# Substitutions in a minibinder against an HTH merR-type domain-containing protein

The target is an HTH merR-type domain-containing protein.

Target sequence: MYLKEFIQKENTTPDTVRHYIYLKLLNPGRKGKNYWFTENETDTFEAIKEFQGLGFSLQEIKDIKKLHDESCSTEKQRKQNLKLIKDKIAVINAKINKLKMQKKVLEEVGEILQIKSIIETRKK

Starting binder sequence: SRNFFTDFFEEVVIAAIEEQGEQTGDQEGAELFRRIVREAFDESDTVAEALALVIKRLKENGFTEENAPELFDALFQPLAAVSN

In silico complex, binder last:
């Protein structure tokens, strides 16, 4: 498919696709002077979006894809990939704990405001 | 079709199982889990599909969270990043 069809199918922008091509995350073929996207490009694009949704940077995704394309399967590389996931989980857990603390503070403020409203009503 | 996101997570799950087998000394259990994981990912297009199949086949082989808690913990630790 051509670029316009790919952009529509993947619900993305021309700038995003061109950026991924510049970074060599996407490597479409050509039909004449135009880019030609196949299922390989849709699969790759969707994988990039899944990694980004988990908080991976484009540079980290590029490094992961390079190892994947080079068919690296060493125990050392599997252990490195496992460490990367554990580190991302730790970052996500820290964000969850921060959001839980923010929520708790807002709930306490709401309780104080409700108590003040009840006290004011009873004075009447 | 599968993509390199699914392939990456298969390798991460295998690494977690290998790590657990080394720590517990249960290499036969780790090898069985590895085979179940490899076969499930070969039959699946997504991580979610593969994991559902892994859990099903582990239960068919008599493994539960009660009798193999460390092995199930190793299976689920990498997946917290995917499911969140």
């Amino acid at each position: 498919m051509y670029l316009k069809e790919f952009i529509q199918k993947e619900n993305t922008t021309p700038d995003t696709v061109r950026h991924y091509i510049y970074l060599k995350l996407l490597n479409p073929g050509r039909k004449g002077k135009n880019y030609w996207f196949t299922e390989n490009e849709t699969d790759t694009f969707e994988a990039i979006k899944e990694f980004q949704g988990l908080g991976f940077s484009l540079q980290e995704i590029k490094d992961i894809k390079k190892l994947h394309d080079e068919s690296c399967s060493t125990e050392k590389q599997r252990k490195q990939n496992l460490k990367l996931i554990k580190d991302k989980i730790a970052v996500i857990n820290a964000k969850i704990n921060k959001l839980k603390m923010q929520k708790k503070v807002l709930e306490e403020v709401g309780e104080i405001l409700q108590i003040k409203s009840i006290i004011e009503t009873r004075k009447k | 079709s599968r993509n390199f996101f699914t392939d990456f997570f298969e390798e991460v799950v295998i690494a977690a199982i290998e790590e657990q087998g080394e720590q517990t000394g249960d290499q036969e259990g780790a090898e069985l889990f590895r085979r179940i994981v490899r076969e499930a990912f070969d039959e699946s297009d997504t991580v979610a599909e593969a994991l559902a199949l892994v859990i099903k086949r582990l239960k068919e082989n008599g493994f539960t969270e009660e009798n193999a808690p460390e092995l199930f913990d190793a299976l689920f630790q990498p997946l917290a990043a995917v499911s969140n």

All structures and binding outcomes described here are computed rather than measured.

## p.Phe33Gly/p.Pro78Leu

Binder Phe33, in helix 2, has no stable target contact, while Pro78, in helix 4, grazes target Ile85 and Ile89. With both substitutions, the binder is predicted to grip the target better, and this variant becomes the reference, the design on which further changes are built. Gly33 stays off the target and Leu78 only brushes Ile85, so the contacts do not explain the gain.

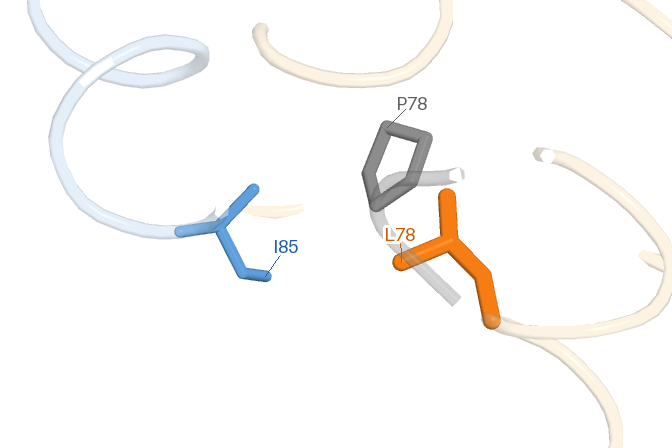
The p.Pro78Leu substitution beside target Ile85, with the old side chain gray, the new one orange and the target blue. Each close-up shows one of several predicted models, with close polar atoms joined by dashes; the description keeps to bonds found in a majority of the models.

## p.Phe4Thr/p.Phe9Met

In binder helix 1, Phe4 nestles among target Thr44, Ala47, Ile48, Phe51, Ile61, Ile64, Lys65 and His68, while Phe9 rests on target Leu54 and Ile85. Versus the reference, the variant is predicted to bind worse. Thr4 keeps only Phe51 and His68, and Met9 makes no lasting contact. Underfilling the largely hydrophobic pocket around position 4 is a plausible cause, although neither substitution is isolated.

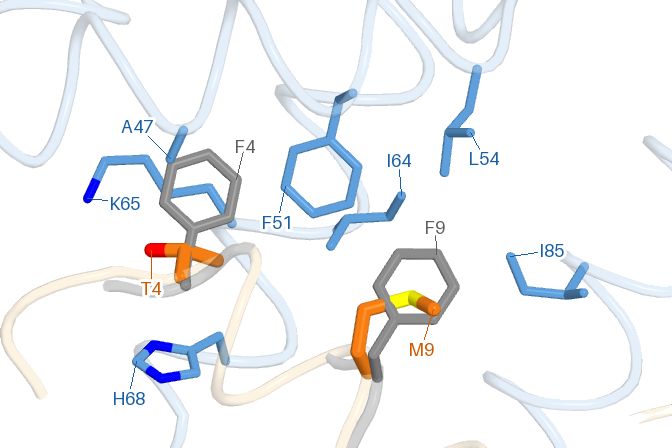
The p.Phe4Thr/p.Phe9Met substitutions with target Phe51, Leu54, Ile64, His68 and Ile85.

## p.Asn3Tyr/p.Phe8Val

Asn3, in the binder's opening loop, hydrogen-bonds to the backbone of target Asp43 and touches Ala47. Binder Phe8, in helix 1, lies against target Phe51, Ile64, Asn81 and Ile85. In the modelled complex, the pair is an affinity-reducing change. Tyr3 loses the hydrogen bond, Val8 reaches only Phe51 and Ile64, and binder Phe4 loses part of its packing. Either substitution could be responsible.

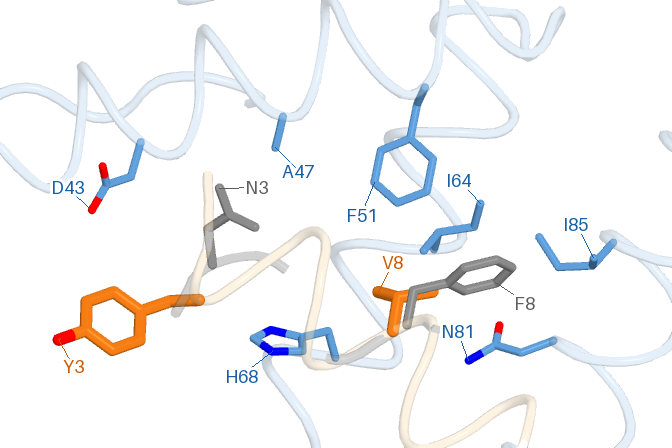
The p.Asn3Tyr/p.Phe8Val substitutions with target Asp43, Phe51, Ile64, Asn81 and Ile85.

## p.Phe8Tyr/p.Glu11Asp

Binder Phe8, next to target Phe51, Ile64, Asn81 and Ile85, gains a hydroxyl. Glu11 in helix 1, which hydrogen-bonds to target Ser73 and leans on Arg78, is shortened. The model says the interface stays about as strong, and the reference is retained. Tyr8 trades Ile85 for a hydrogen bond to the Asn81 backbone, while Asp11 keeps the Ser73 bond. Gains and losses may cancel.

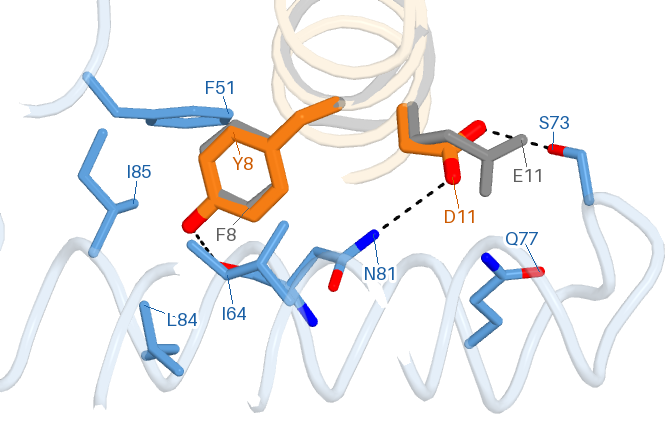
The p.Phe8Tyr/p.Glu11Asp substitutions with target Phe51, Ser73, Asn81 and Ile85.

## p.Phe4Ser/p.Thr46Asn

Binder Phe4 fills the pocket around target Phe51 and Ile64, whereas binder Thr46, in a loop, has no persistent target contact. With these substitutions, the predicted grip is far worse. Ser4 merely skims target Ala47 and Phe51, and binder Asp7 loses its hydrogen bond to target His68. Since Asn46 stays off the interface, the likelier cause is a small polar residue leaving the pocket empty.

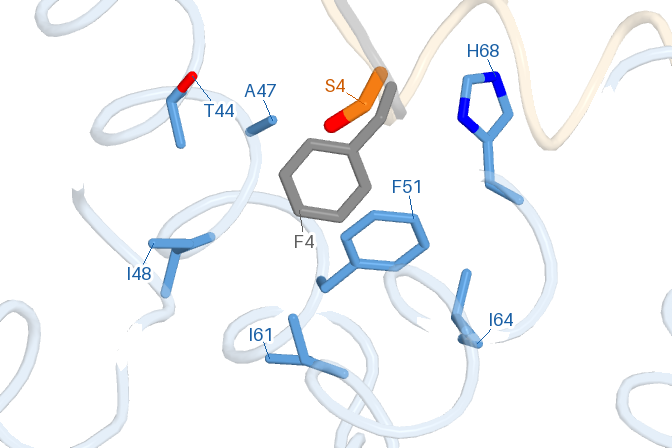
The p.Phe4Ser substitution among target Ala47, Ile48, Phe51, Ile64 and His68.

## p.Arg2Asn/p.Phe5Leu

Binder loop residue Arg2 lightly touches target Asp43, and Phe5, in helix 1, covers target Ala47, Glu50, Phe51 and Leu54. Compared with the reference, this variant is expected to bind worse. Asn2 has no stable contact, and Leu5 falls short of Leu54. Leucine preserves hydrophobicity but perhaps lacks the reach of the ring, though position 2 may also contribute.

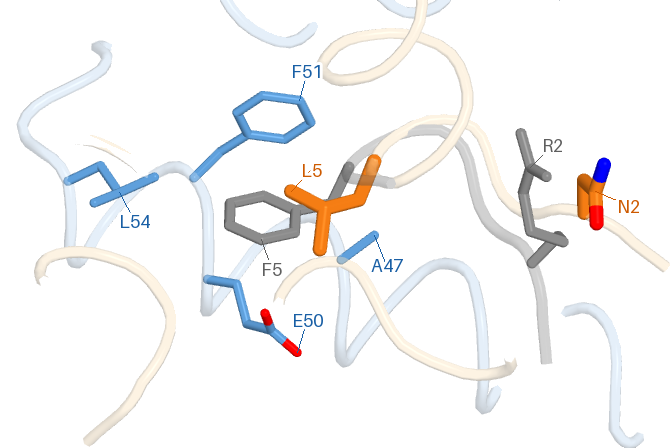
The p.Arg2Asn/p.Phe5Leu substitutions with target Ala47, Glu50, Phe51 and Leu54.

## p.Glu11Ser

Binder Glu11 hydrogen-bonds to target Ser73 and lies against Arg78. Replacing it with serine is computed to enhance affinity, and the variant becomes the reference. Ser11 keeps the Arg78 contact and hydrogen-bonds to target Asn81 instead. A short side chain may form its bond with less loss of conformational freedom than a flexible glutamate.

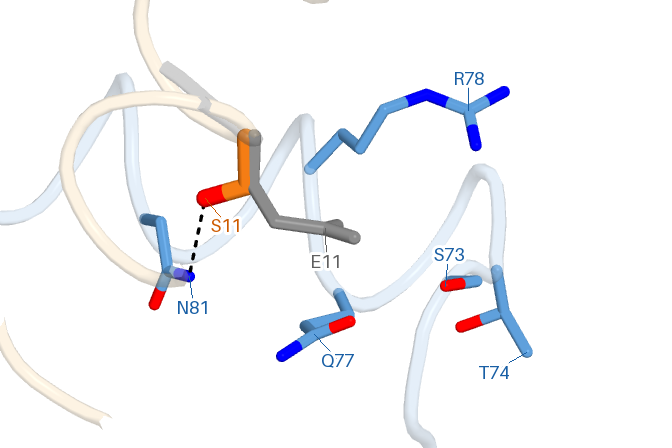
The p.Glu11Ser substitution near target Ser73, Arg78 and Asn81.

## p.Ser1Asn/p.Ala15Asn

The binder's terminal Ser1 hydrogen-bonds to target Asp43, and Ala15, in helix 1, sits against target Arg78 and Leu82. According to the model, the substitutions greatly weaken the interface. Asn1 disengages, Asn15 loses Leu82, and the salt bridge from binder Glu19 to target Lys86 disappears. A larger polar residue at position 15 may disturb how the helix seats, but its effect is not isolated.

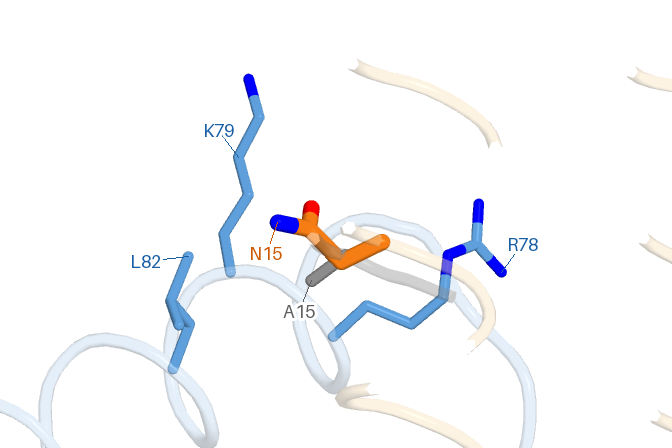
The p.Ala15Asn substitution beside target Arg78, Lys79 and Leu82.

## p.Asn3His/p.Ala15Asp

Binder Asn3 bonds to the backbone of target Asp43, while binder Ala15 meets target Arg78 and Leu82. With this pair, the binder is predicted to hold the target far less well. His3 keeps its packing but not the hydrogen bond. Asp15 touches only Leu82, forming no salt bridge with Arg78. Both the missing bond and a charge beside a hydrophobic residue could be costly.

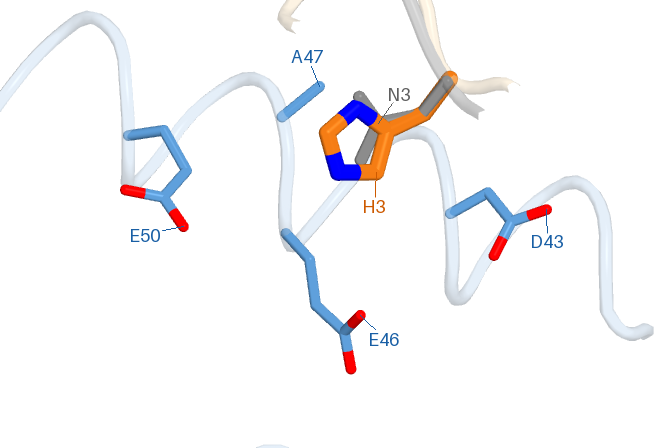
The p.Asn3His substitution near target Asp43, Glu46, Ala47 and Glu50.

## p.Val12Leu

Val12, in binder helix 1, fits against target Asn81, Leu82 and Ile85. Versus the reference, the leucine variant binds worse in the prediction. Leu12 has the same partners, but binder Phe9 loses target Ile85 and binder Ser1 loses its bond to target Asp43. The extra bulk probably shifts the neighbouring packing.

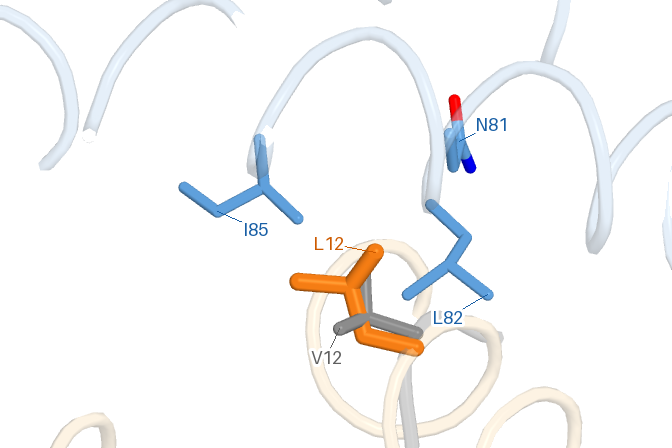
The p.Val12Leu substitution against target Asn81, Leu82 and Ile85.

## p.Phe5Val

Binder Phe5 spans target Ala47, Glu50, Phe51 and Leu54. In the modelled complex, valine here is a strongly affinity-reducing change. Like leucine, it misses Leu54 and keeps the other partners. Valine is smaller still, and its β-branched shape suits helices poorly, which may explain the larger penalty.

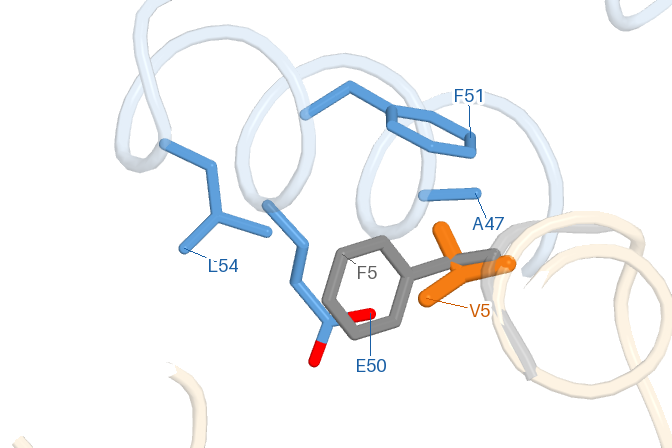
The p.Phe5Val substitution with target Ala47, Glu50, Phe51 and Leu54.

## p.Asn3Tyr

Binder Asn3, which touches target Ala47 and bonds to the Asp43 backbone, now changes alone. The model says tyrosine weakens the interface. Tyr3 moves to target His68, and binder Phe4 loses target Thr44 and Ile48. New polar contacts, including a salt bridge from binder Arg2 to target Glu50, apparently do not compensate. Asparagine may anchor the loop and help seat Phe4.

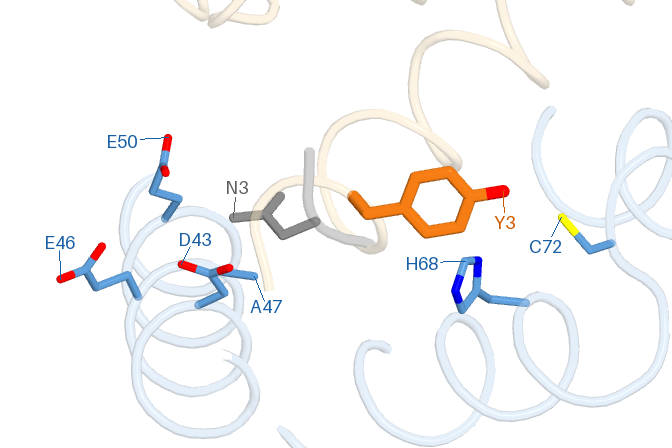
The p.Asn3Tyr substitution with target Asp43, Ala47, Glu50 and His68.

## p.Phe8Trp/p.Glu18Asp

Binder Phe8 contacts target Phe51, Ile64, Asn81 and Ile85, and Glu18, further along helix 1, forms a salt bridge with target Arg78. With both replaced, the computed grip is worse. Trp8 adds target Phe56 and a hydrogen bond to Asn81, but Asp18 scarcely reaches Arg78. The lost bridge may outweigh these additions, or the larger ring may crowd its site.

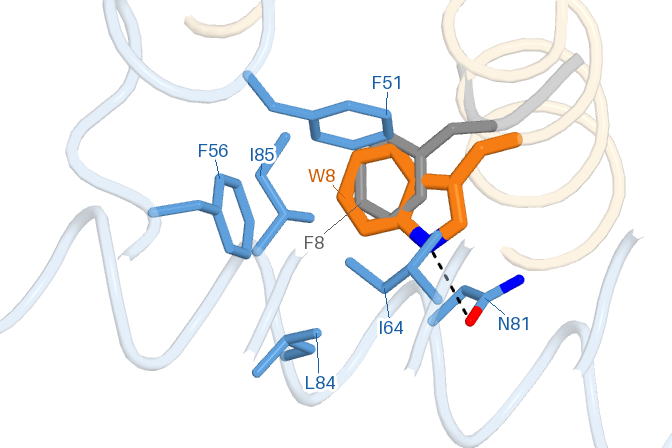
The p.Phe8Trp substitution among target Phe51, Phe56, Ile64, Asn81 and Ile85.

## p.Ser11Asn/p.Glu18Asp

Binder Ser11 hydrogen-bonds to target Asn81, and binder Glu18 pairs with target Arg78. Relative to the reference, the variant is predicted to bind worse. Asn11 touches Arg78 but lacks the Asn81 bond, and Asp18 again loses the salt bridge. Aspartate seems too short for that bridge, although its cost is never tested alone.

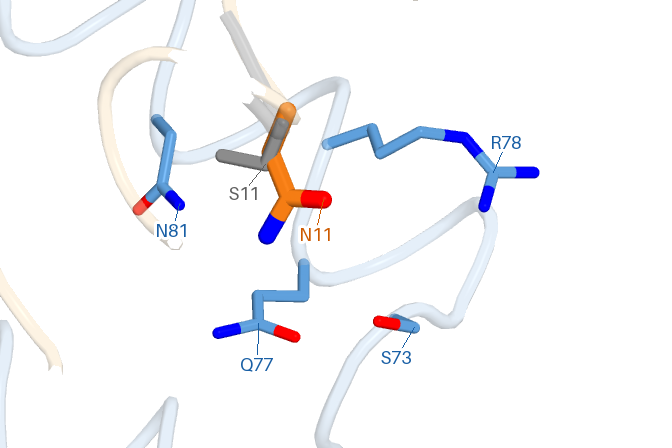
The p.Ser11Asn substitution near target Ser73, Gln77, Arg78 and Asn81.

## p.Phe4Leu

Binder Phe4 occupies the pocket that includes target Ile48, Phe51, Ile61 and Ile64. Leucine is predicted to be roughly affinity-neutral, and the reference keeps phenylalanine. Leu4 retains target Phe51, Ile64, Lys65 and His68, while binder Phe8 picks up target Phe56. Set beside the threonine and serine variants, this suggests that hydrophobic bulk matters more here than aromaticity.

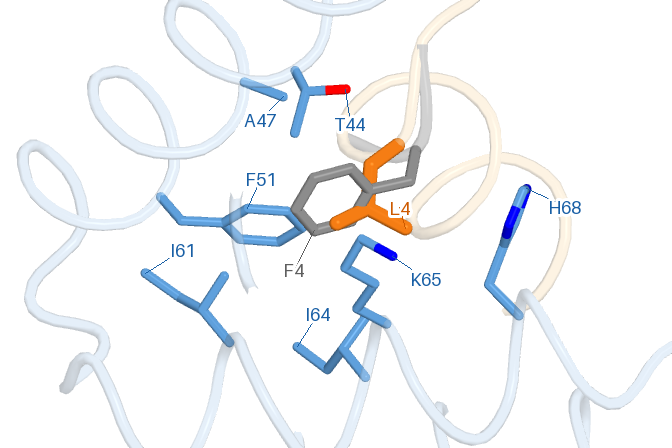
The p.Phe4Leu substitution among target Phe51, Ile61, Ile64, Lys65 and His68.

## p.Phe4Trp/p.Ala15Gln

Both binder residues grow: Phe4 in its pocket by target Phe51, and Ala15 against target Arg78 and Leu82. The model indicates a weaker interface. Trp4 keeps the pocket contacts and Gln15 adds target Lys79, but binder Asn3 loses its hold on target Asp43 and Ala47. Added bulk at either position may displace the opening loop.

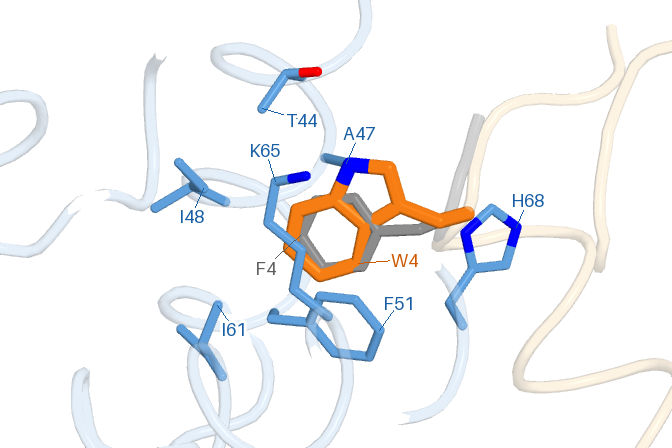
The p.Phe4Trp substitution among target Thr44, Ile48, Phe51, Ile61 and His68.

## p.Phe9Met/p.Ala74Leu

Binder Phe9 rests on target Leu54 and Ile85, while Ala74, in binder helix 4, has no lasting target contact. With these substitutions, the binder is predicted to grip better, and the variant becomes the reference. Met9 gives up the contacts of the ring, and Leu74 only grazes target Leu82 and Ile89. These contacts do not account for the gain, and neither substitution can be credited alone.

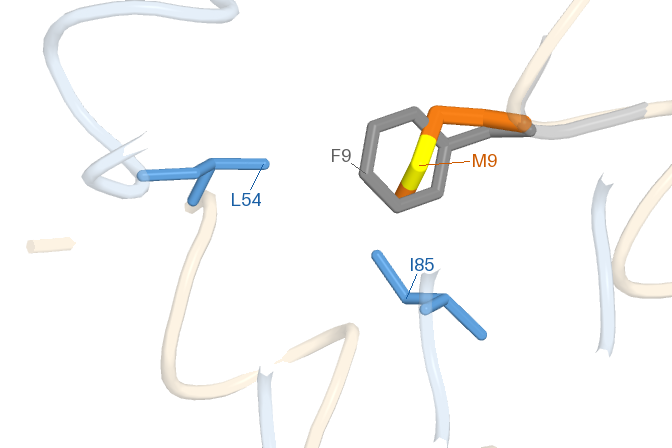
The p.Phe9Met substitution with target Leu54 and Ile85.

## p.Gln77Leu

Gln77, in binder helix 4, brushes target Ile89. Versus the reference, the leucine variant is expected to bind about equally well, and it is not carried forward. Leu77 settles more firmly against Ile89, but this contact may be too peripheral to matter.

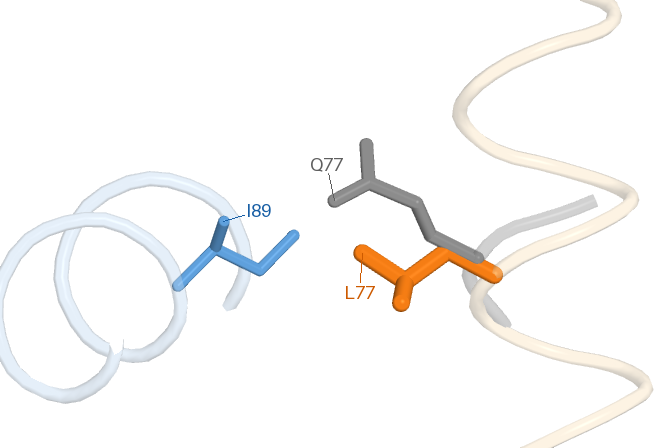
The p.Gln77Leu substitution beside target Ile89.

## The resulting design and the target's preferences

The best design carries p.Phe9Met/p.Glu11Ser/p.Phe33Gly/p.Ala74Leu/p.Pro78Leu. It is predicted to bind far better than the starting binder, and its interface is modelled with confidence.

Final binder sequence: SRNFFTDFMESVVIAAIEEQGEQTGDQEGAELGRRIVREAFDESDTVAEALALVIKRLKENGFTEENAPELFDLLFQLLAAVSN

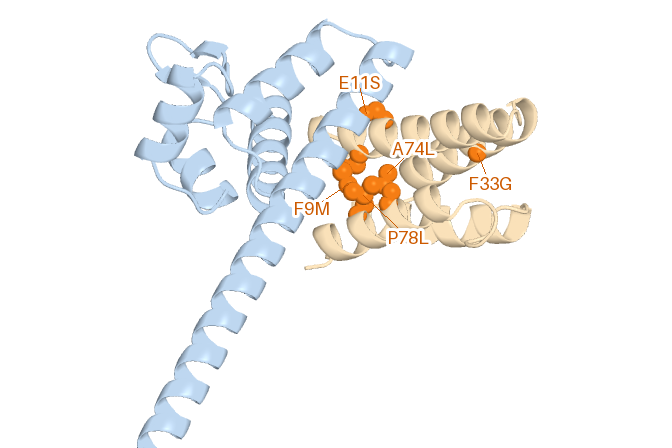
The final complex, with the target pale blue, the binder pale orange and side chains that differ from the start as orange spheres.

Binder helix 1 and the loop before it carry most of the interface. Against the hydrophobic surface around target Phe51, the predictions favor phenylalanine or leucine at binder position 4 and phenylalanine at 5. Phenylalanine or tyrosine appears to suit position 8. Near target Leu82, they favor compact residues, valine at 12 and alanine at 15, although positions 8 and 15 change only alongside others.

Around this core, the predictions favor polar side chains of matching length: binder Asn3 for the target Asp43 backbone, Ser11 for target Asn81, and probably Glu18 for target Arg78. Binder Gly33 with Leu78, and Met9 with Leu74, are favored as pairs for reasons the contacts leave open.

The predictions argue against small polar residues at binder position 4, smaller side chains at 5, rings at 3, extra bulk at 12, and larger polar or charged residues at 15.